# Fitting an antibody to a basic helix-hairpin-helix surface

A surface crowded with lysine and arginine poses an awkward chemical problem. Its positive charges attract acidic partners, but they sit on long, flexible side chains that water already solvates well, and a binder has to repay the cost of displacing that water. The target here, a helix-hairpin-helix DNA-binding motif class 1 domain-containing protein from Polyangiaceae, presented such a surface to an antibody Fv. All structures and outcomes below were computed predictions, untested by experiment.

Target sequence: MLDGGIADAEVPATAVLPDGRVVLNLASAEDLRRLPGIGPTKAAGILALRMKLKRFRKIEDLRRVKGIGRRSLERLRPLCVVDPP

Starting antibody: VH: EVQLQESGPSLVKPSQTLSLTCSVTGDSVADGEWSWIRKFPGNKLEYMGYIDTDGGTGYHPSLKSRISITRDTSKNQHYLQLSSVTTEDTATYYCANDDEGYWGEGTLVTVSA VL: DIVLTQSPATLSVTPGDSVSLSCRASQSVSNELHWYQQKSHESPRLLIKYIDDRDSGIPSRFSGSGSGTDFTLSINSVETEDFGMYFCQQDSIDSTTFGGGTKLEIK

A model of the two together, with the target as the first chain:
């Protein structure tokens, strides 16, 4: 009688790849918070930047987010892709 | 409003270590990319290096053997040390936040016997 | 290293003139090209980030354009407070370098 259908409909199936990498152009705030060093403030900043740019073109675009510098970007690089493969 | 202010000696003798402090208000040095830049006589700018959120650093290749950038998050400061200075290190030294493009007012350091 | 060459070295204008300042890179720069203003004895002030993204609080008379190796800062109708030095910066993962600057001065 009880079902969890709402949970299935709310999970973006394509935003996190089978290998765990986050798809930046599809990710929700919750998906982005999977990333190391990405709390609520930085996740919101990433989403605001994505909206401003219409979409990310390269992973280096993340450097435009306050608090994501060169070393932080290198830590994130293996954990993300810009678009679905 | 973010403000950065450099402080330290204005005169350093050759072979000594130049030590400068950047004091930051309105933002946290624990988060983001914080850097040192210098402007030589003649207005040429050189990016010296940075310290990032994880405490890691990156340095200009020509300075790697003599430079150290550190921070104290409890004081909200970051620091430049440049060892074995010569008169060629005479410059105005700026601290900056690379994320937002904020710079301090700069401090002139003269290296002279 | 990516060398940024700015021209002209000095630009003498009358308030109300419109001007363009050039920054040319020795090799292609993606979008990490920024423009700063520095007046005598002041901190550098970020004007334009990422080629054409005006920083908060910067007057709309400032604009940036370009791609690849050729970039331009434009000032439409120069005001008296605009006189000073302008320099470009590239800020790639591998390096940060600056142009030699253009001095904007009153004619």
């Amino acid at each position: 009688m009880l079902d969890g259908g709402i949970a299935d409909a709310e999970v973006p199936a394509t935003a996190v790849l089978p290998d765990g990498r986050v798809v930046l152009n599809l990710a929700s705030a919750e998906d982005l918070r999977r990333l190391p060093g990405i709390g609520p403030t930085k996740a919101a900043g990433i989403l605001a930047l994505r909206m401003k740019l219409k979409r990310f073109r390269k992973i280096e675009d993340l450097r435009r987010v306050k608090g994501i510098g060169r070393r932080s970007l290198e830590r994130l690089r293996p954990l993300c892709v810009v678009d679905p493969p | 409003e973010v403000q950065l202010q450099e402080s330290g000696p204005s005169l350093v003798k050759p072979s000594q270590t130049l030590s400068l402090t950047c004091s930051v208000t309105g933002d946290s040095v624990a988060d983001g990319e914080w850097s040192w830049i210098r402007k030589f006589p003649g207005n040429k700018l050189e990016y010296m290096g940075y310290i990032d959120t994880d405490g890691g650093t990156g340095y200009h290749p020509s300075l790697k053997s003599r430079i150290s950038i550190t921070r104290d998050t409890s004081k909200n400061q970051h620091y430049l040390q440049l060892s074995s200075v010569t008169t060629e290190d005479t410059a105005t030294y700026y601290c900056a936040n690379d994320d937002e493009g904020y710079w301090g007012e700069g401090t002139l350091v003269t290296v002279s016997a | 290293d990516i060398v940024l060459t700015q021209s002209p070295a000095t630009l003498s204008v009358t308030p109300g003139d419109s001007v363009s300042l050039s920054c040319r890179a020795s090799q292609s720069v993606s979008n990490e090209l920024h423009w700063y203003q520095q007046k005598s004895h002041e901190s550098p002030r970020l004007l334009i980030k990422y080629i054409d993204d005006r920083d908060s609080g910067i007057p709309s008379r400032f604009s940036g354009s370009g791609s690849g190796t050729d970039f331009t800062l434009s000032i439409n109708s120069v005001e008296t407070e605009d006189f000073g030095m302008y320099f470009c910066q590239q800020d790639s993962i591998d390096s940060t370098t600056f142009g030699g600057g253009t001095k904007l001065e009153i004619k």

Numbering runs sequentially along each chain. Antibody residues are marked heavy or light, and unmarked residues belong to the target.

In the starting model, the heavy chain met the loop from Lys66 to Gly69 and the helix beginning at Arg70, while heavy Asp31 reached Lys42. The light chain engaged Lys52, Lys58 and Arg64, and both chains converged on Arg63 and Arg70. This design was the first baseline, the best design so far, on which each step's mutations were made.

## Step 1: heavy Gly32Met

Heavy Gly32Met, in CDR-H1, weakened predicted binding. Glycine had only grazed Gly67, whereas methionine rested against Lys66. However, heavy Asp31 lost its salt bridge to Lys42, heavy Tyr50 left Arg71, and heavy Thr53 switched its hydrogen bond from the Gly67 backbone to Ser72. Making room for the side chain may have cost more than its packing returned.

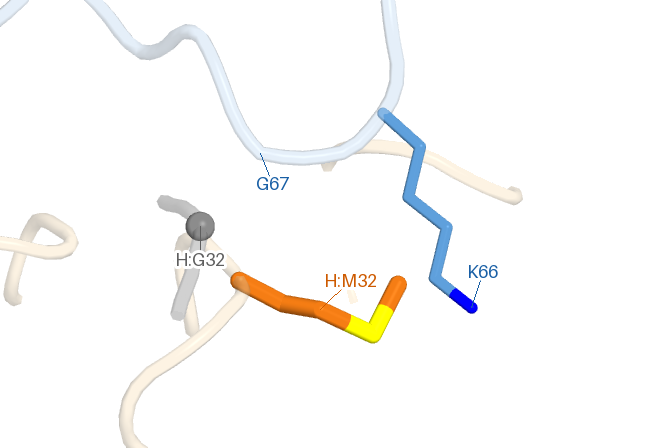
Heavy Gly32Met beside Lys66 and Gly67, with the old residue gray, the new one orange and the target's residues blue. The close-ups each come from a single predicted structure, whose polar contacts are dashed; the discussion ignores those that don't recur across predictions.

## Step 2: heavy Tyr50Trp + light Ile93Leu

Heavy Tyr50Trp + light Ile93Leu scored below the baseline. In CDR-H2, tyrosine had lain against Arg70 and Arg71, but tryptophan kept only Arg70. In CDR-L3, leucine gave up isoleucine's packing with Leu73, although its backbone hydrogen-bonded to Arg70. The bridge from heavy Asp31 to Lys42 also disappeared. Both conservative swaps altered the fit, and neither could be blamed alone.

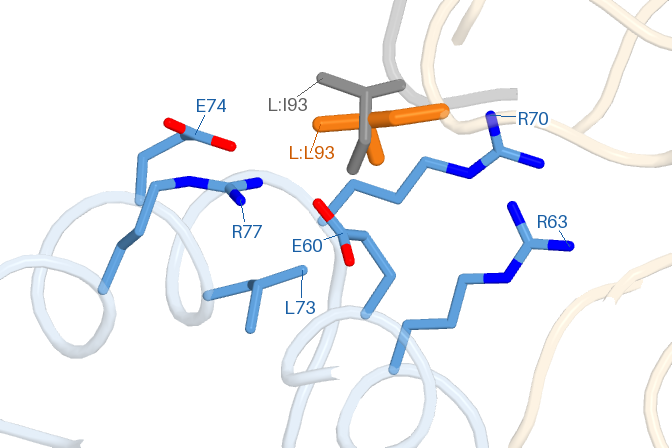
Light Ile93Leu with nearby target residues, including Arg70 and Leu73.

## Step 3: heavy Gly32Arg + light Tyr50Pro

With heavy Gly32Arg + light Tyr50Pro, computed binding went down. The arginine leaned on Lys66 and hydrogen-bonded to the Arg64 backbone. In CDR-L2, proline touched Lys58, whereas tyrosine had covered Arg64. The antibody shifted on the target, gaining contacts around Gly67 but separating heavy Asp31 from Lys42 and heavy Asp54 from Arg75. Those salt bridges were plausibly worth more than their replacements.

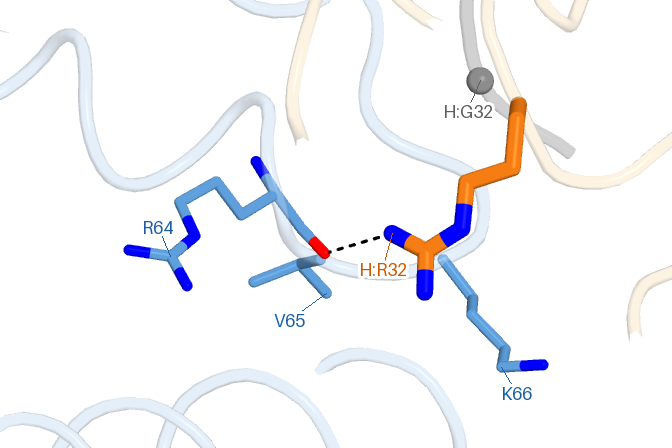
Heavy Gly32Arg near Arg64, Val65 and Lys66, with the old antibody laid onto the new pose.

## Step 4: heavy Gly32Arg

On its own, heavy Gly32Arg made predicted binding much weaker. Arginine pressed against Lys66, bringing like charges together where glycine had carried none. Heavy Asp99 gained a bridge to Arg63, but heavy Asp31 again lost Lys42, and light Ile93 lost Leu73. Both bulk and repulsion probably contributed, and the shifted pose in step 3 may have softened their effect.

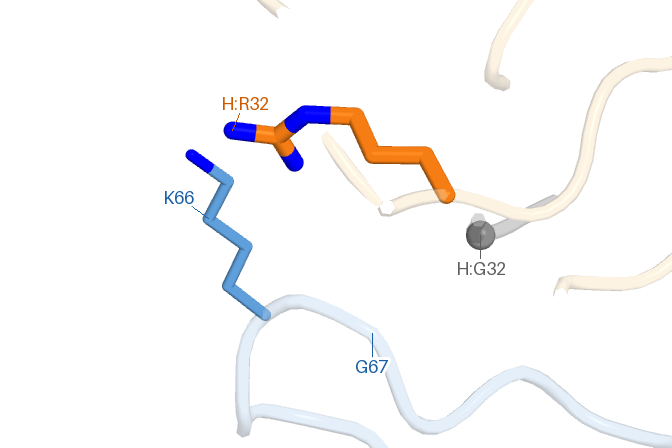
Heavy Gly32Arg beside Lys66 and Gly67.

## Step 5: light Asn31Leu

Light Asn31Leu left the antibody less likely to bind, by the model. This CDR-L1 asparagine had hydrogen-bonded to Lys58. Leucine, whose side chain cannot do so, settled against Asp61, and heavy Thr53 lost its bond to the Gly67 backbone. Replacing a polar partner with hydrocarbon beside a carboxylate appeared to be a poor trade.

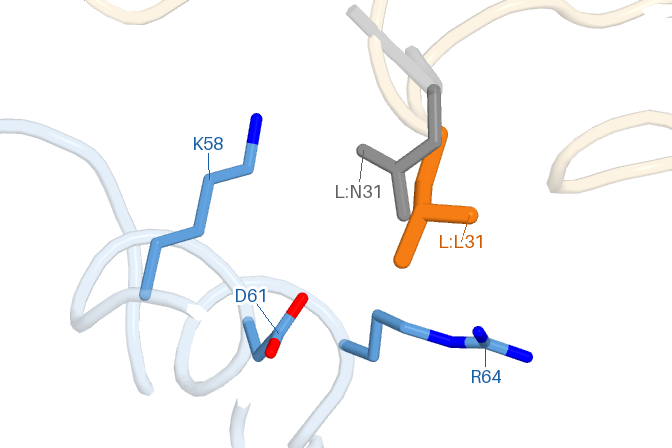
Light Asn31Leu among Lys58, Asp61 and Arg64.

## Step 6: light Tyr50Arg + light Ser95Asn

Computed binding fell sharply with light Tyr50Arg + light Ser95Asn. The tyrosine had rested on Arg64, and the CDR-L3 serine had only brushed Arg70. The mutant could not be placed reliably, so there were no new contacts to interpret. Repulsion between the added arginine and Arg64 was a reasonable suspicion, but the mutations were not separated.

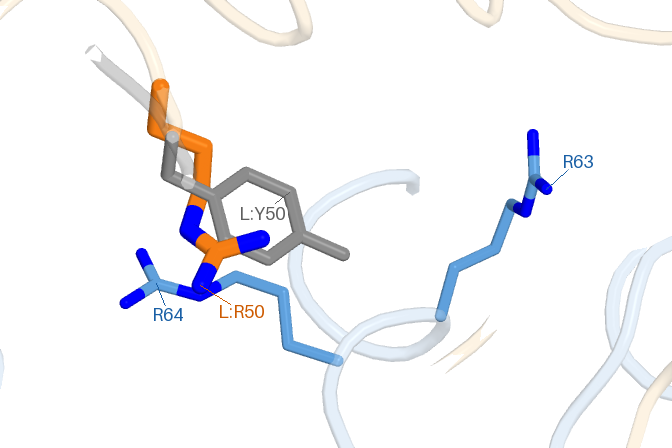
Light Tyr50Arg with Arg63 and Arg64.

## Step 7: heavy Gly32Asp + light Asp53Glu

The pair heavy Gly32Asp + light Asp53Glu scored below the baseline. The new aspartate formed a salt bridge with Lys66, and the CDR-L2 glutamate preserved the bridges to Lys52 and Arg64. Yet heavy Asp31 lost Lys42 once more, and light Ile93 came off Leu73. Neutral, positive and negative side chains at heavy position 32 had now all accompanied the loss at Lys42, suggesting a problem of space or backbone shape, though the light mutation may also have mattered here.

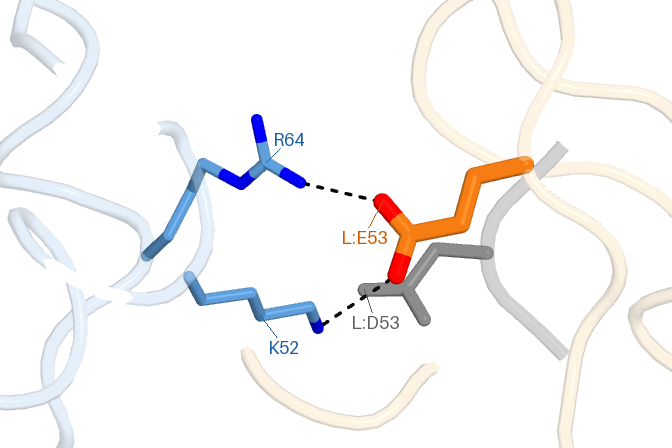
Light Asp53Glu with Lys52 and Arg64.

## Step 8: heavy Asp52Glu + light Ile93Asn

Predicted binding grew stronger with heavy Asp52Glu + light Ile93Asn, and both entered the baseline. The CDR-H2 aspartate had already hydrogen-bonded to the backbone of Arg70, Arg71 and Ser72. Glutamate, longer by a methylene, kept those bonds and added the Gly69 backbone and the Ser72 side chain. A helix's first turn exposes backbone NH groups, which makes it a natural seat for a carboxylate.

Meanwhile, light Asn93 exchanged packing with Leu73 for hydrogen bonds to Arg63 and Glu74. Either mutation, or both, could have supplied the gain, which came despite hydrogen bonds lost at heavy Thr53 and light Asp91.

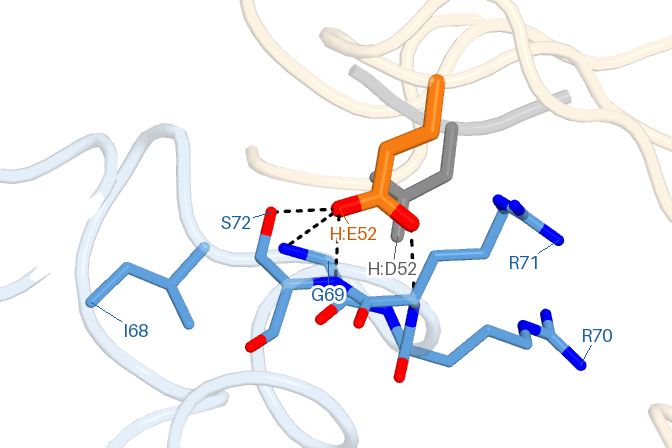
Heavy Asp52Glu beside the target segment from Ile68 to Ser72.

## Step 9: light Ser30Lys

Light Ser30Lys left computed binding essentially unchanged and was not kept. In this baseline the CDR-L1 serine scarcely reached Lys58, and lysine made only glancing contact with Glu60. The position seemed peripheral enough to tolerate even a positive charge.

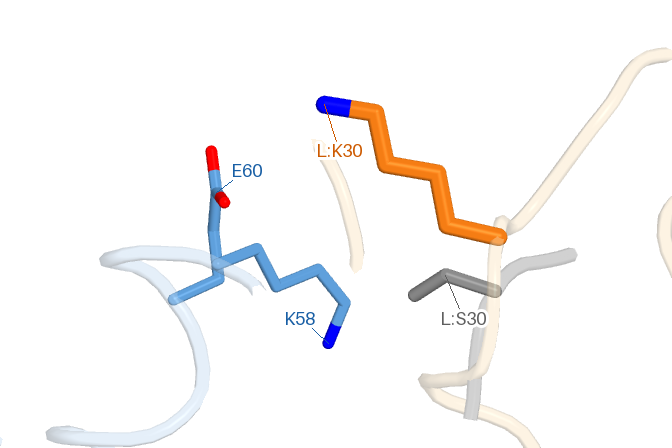
Light Ser30Lys near Lys58 and Glu60.

## Step 10: heavy Asp54Glu

Heavy Asp54Glu scored far below the baseline. This CDR-H2 aspartate had combined packing and salt bridges with Arg71 and Arg75, whereas glutamate held only Arg75. Heavy Tyr50 also lost Arg71, and heavy Glu33 lost its packing and backbone hydrogen bond with Arg70. Since the charge was unchanged, the extra length probably upset the geometry, although the same swap had fitted at heavy position 52.

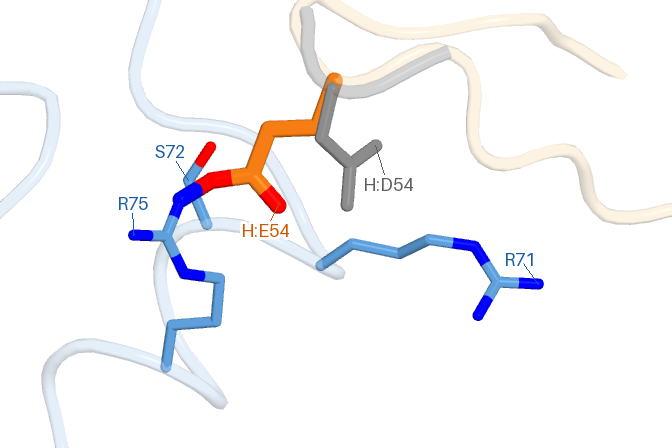
Heavy Asp54Glu with Arg71, Ser72 and Arg75.

## Step 11: heavy Asp31Tyr

By the model, heavy Asp31Tyr made the antibody far less likely to bind. It removed the CDR-H1 carboxylate that had paired with Lys42, and no trustworthy arrangement of the complex emerged. This fitted an important role for that salt bridge, although the lost charge could not be distinguished from the added bulk.

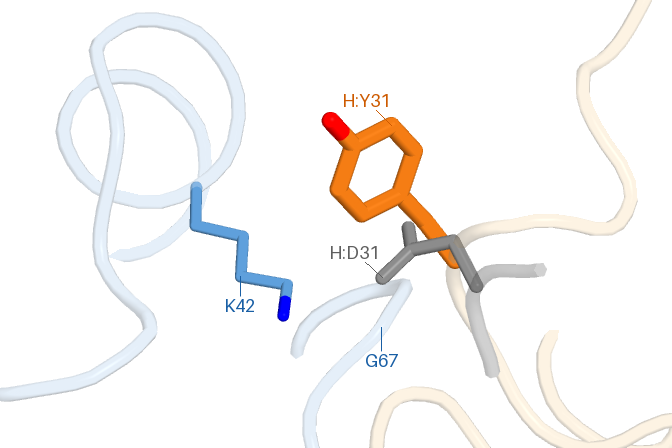
Heavy Asp31Tyr with Lys42 and Gly67.

## Step 12: heavy Tyr50Asp

After heavy Tyr50Asp, predicted binding was much weaker. The ring had supported Arg70 and Arg71, but aspartate found no lasting target contact. Heavy Glu33 also lost its hold on Arg70, salt bridge included. Aromatic rings offer arginine a broad face to lie against, and a short acid apparently could not replace that surface despite its complementary charge.

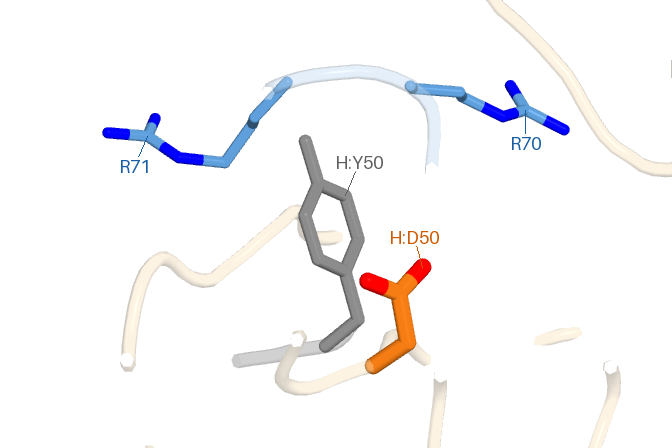
Heavy Tyr50Asp with Arg70 and Arg71.

## Step 13: heavy Asp99Asn

Computed binding went up with heavy Asp99Asn, which joined the baseline. The CDR-H3 aspartate had rested against Lys66 without forming a salt bridge. Asparagine instead hydrogen-bonded to the Ile68 backbone, while heavy Asp98 gained a bridge to Arg70 and heavy Glu33 packed against Gly69. An amide can donate hydrogen bonds as well as accept them, and is cheaper to desolvate than a carboxylate, which may explain why it suited this loop.

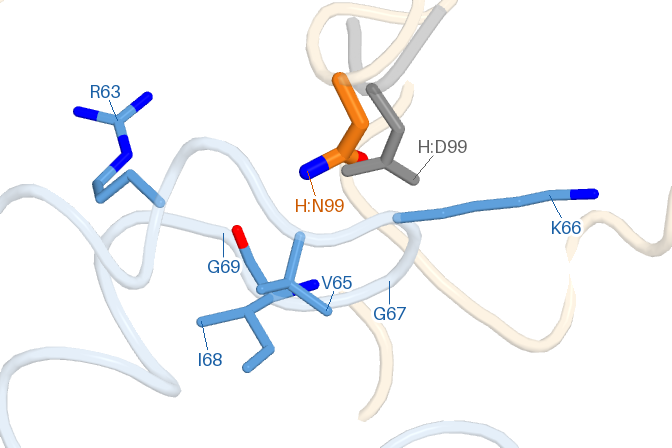
Heavy Asp99Asn near Arg63 and the target loop from Val65 to Gly69.

## Step 14: heavy Gly32Val

Heavy Gly32Val sent computed binding steeply down. Where glycine had skimmed Gly67, valine pressed on Lys66. New contacts formed with Arg63, but heavy Asp31 lost Lys42, heavy Asn99 lost Ile68, and heavy Asp54 no longer packed against Arg71. Even a modest branched side chain seemed too much for this position.

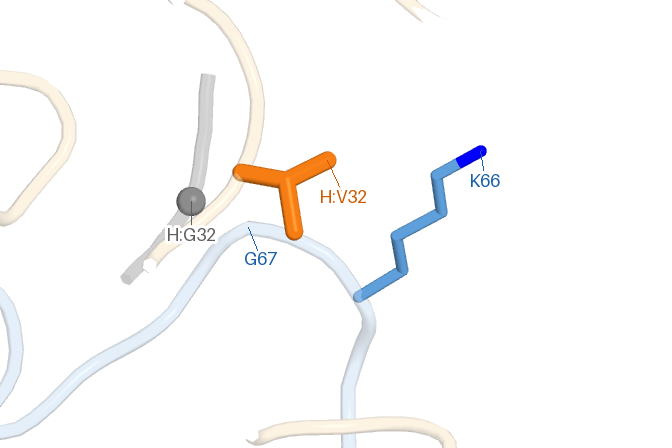
Heavy Gly32Val beside Lys66 and Gly67.

## Step 15: light Glu32Ser

Light Glu32Ser scored above the baseline and was kept. The CDR-L1 glutamate had made only marginal contact with Glu60 and Arg63, and serine had no consistent target partner. Elsewhere, the backbone of light Asp94 gained a hydrogen bond to Arg70. The local contacts did not explain the improvement, though removing a poorly paired charge near Glu60 may have helped.

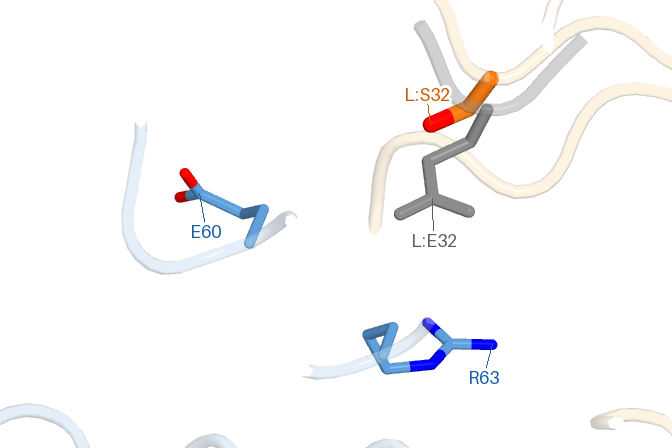
Light Glu32Ser near Glu60 and Arg63.

## The resulting design

The best design carried heavy Asp52Glu + heavy Asp99Asn + light Glu32Ser + light Ile93Asn. Its predicted binding was far stronger than that of the starting antibody, and its interface was modelled with confidence.

Final antibody: VH: EVQLQESGPSLVKPSQTLSLTCSVTGDSVADGEWSWIRKFPGNKLEYMGYIETDGGTGYHPSLKSRISITRDTSKNQHYLQLSSVTTEDTATYYCANDNEGYWGEGTLVTVSA VL: DIVLTQSPATLSVTPGDSVSLSCRASQSVSNSLHWYQQKSHESPRLLIKYIDDRDSGIPSRFSGSGSGTDFTLSINSVETEDFGMYFCQQDSNDSTTFGGGTKLEIK

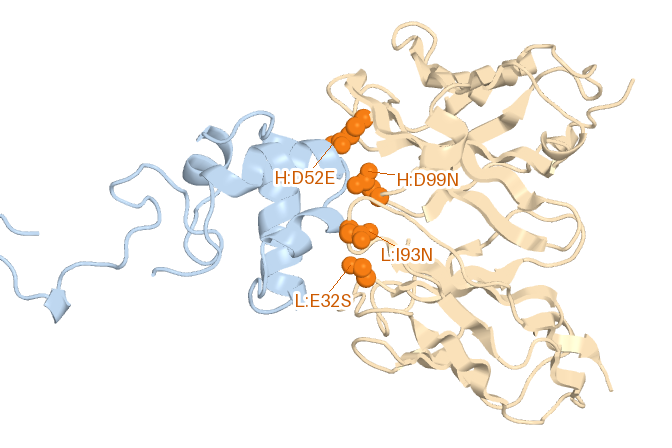
The whole final complex, with the target pale blue, the antibody pale orange and the mutated side chains as orange spheres.

## What this target wanted from a binder

The predictions favored acids placed where they had definite partners: heavy Asp31 at Lys42, heavy Asp27 at Lys66, heavy Asp54 at Arg71 and Arg75, heavy Glu33 and heavy Asp98 at Arg70, light Asp53 at Lys52 and Arg64, and light Asp91 at Arg63. They also favored tyrosine at position 50 of each chain as a surface for target arginines, although only the heavy one was tested alone.

Exposed target backbone was served by heavy Glu52 at the start of the helix and by neutral heavy Asn99 at the loop. That glutamate arrived together with light Asn93, whose hydrogen bonds did not persist in the final model, so their shares remained unresolved. In CDR-L1, the models preferred polar light Asn31 facing Lys58 and a small, uncharged light Ser32.

The predictions argued against adding a side chain at heavy Gly32, lengthening heavy Asp54, trading heavy Asp31 for an aromatic residue, or making light Asn31 hydrophobic. Nor did they reward negative charge for its own sake: an acid could not stand in for heavy Tyr50, and removing acids that lacked salt bridges to the target improved computed binding.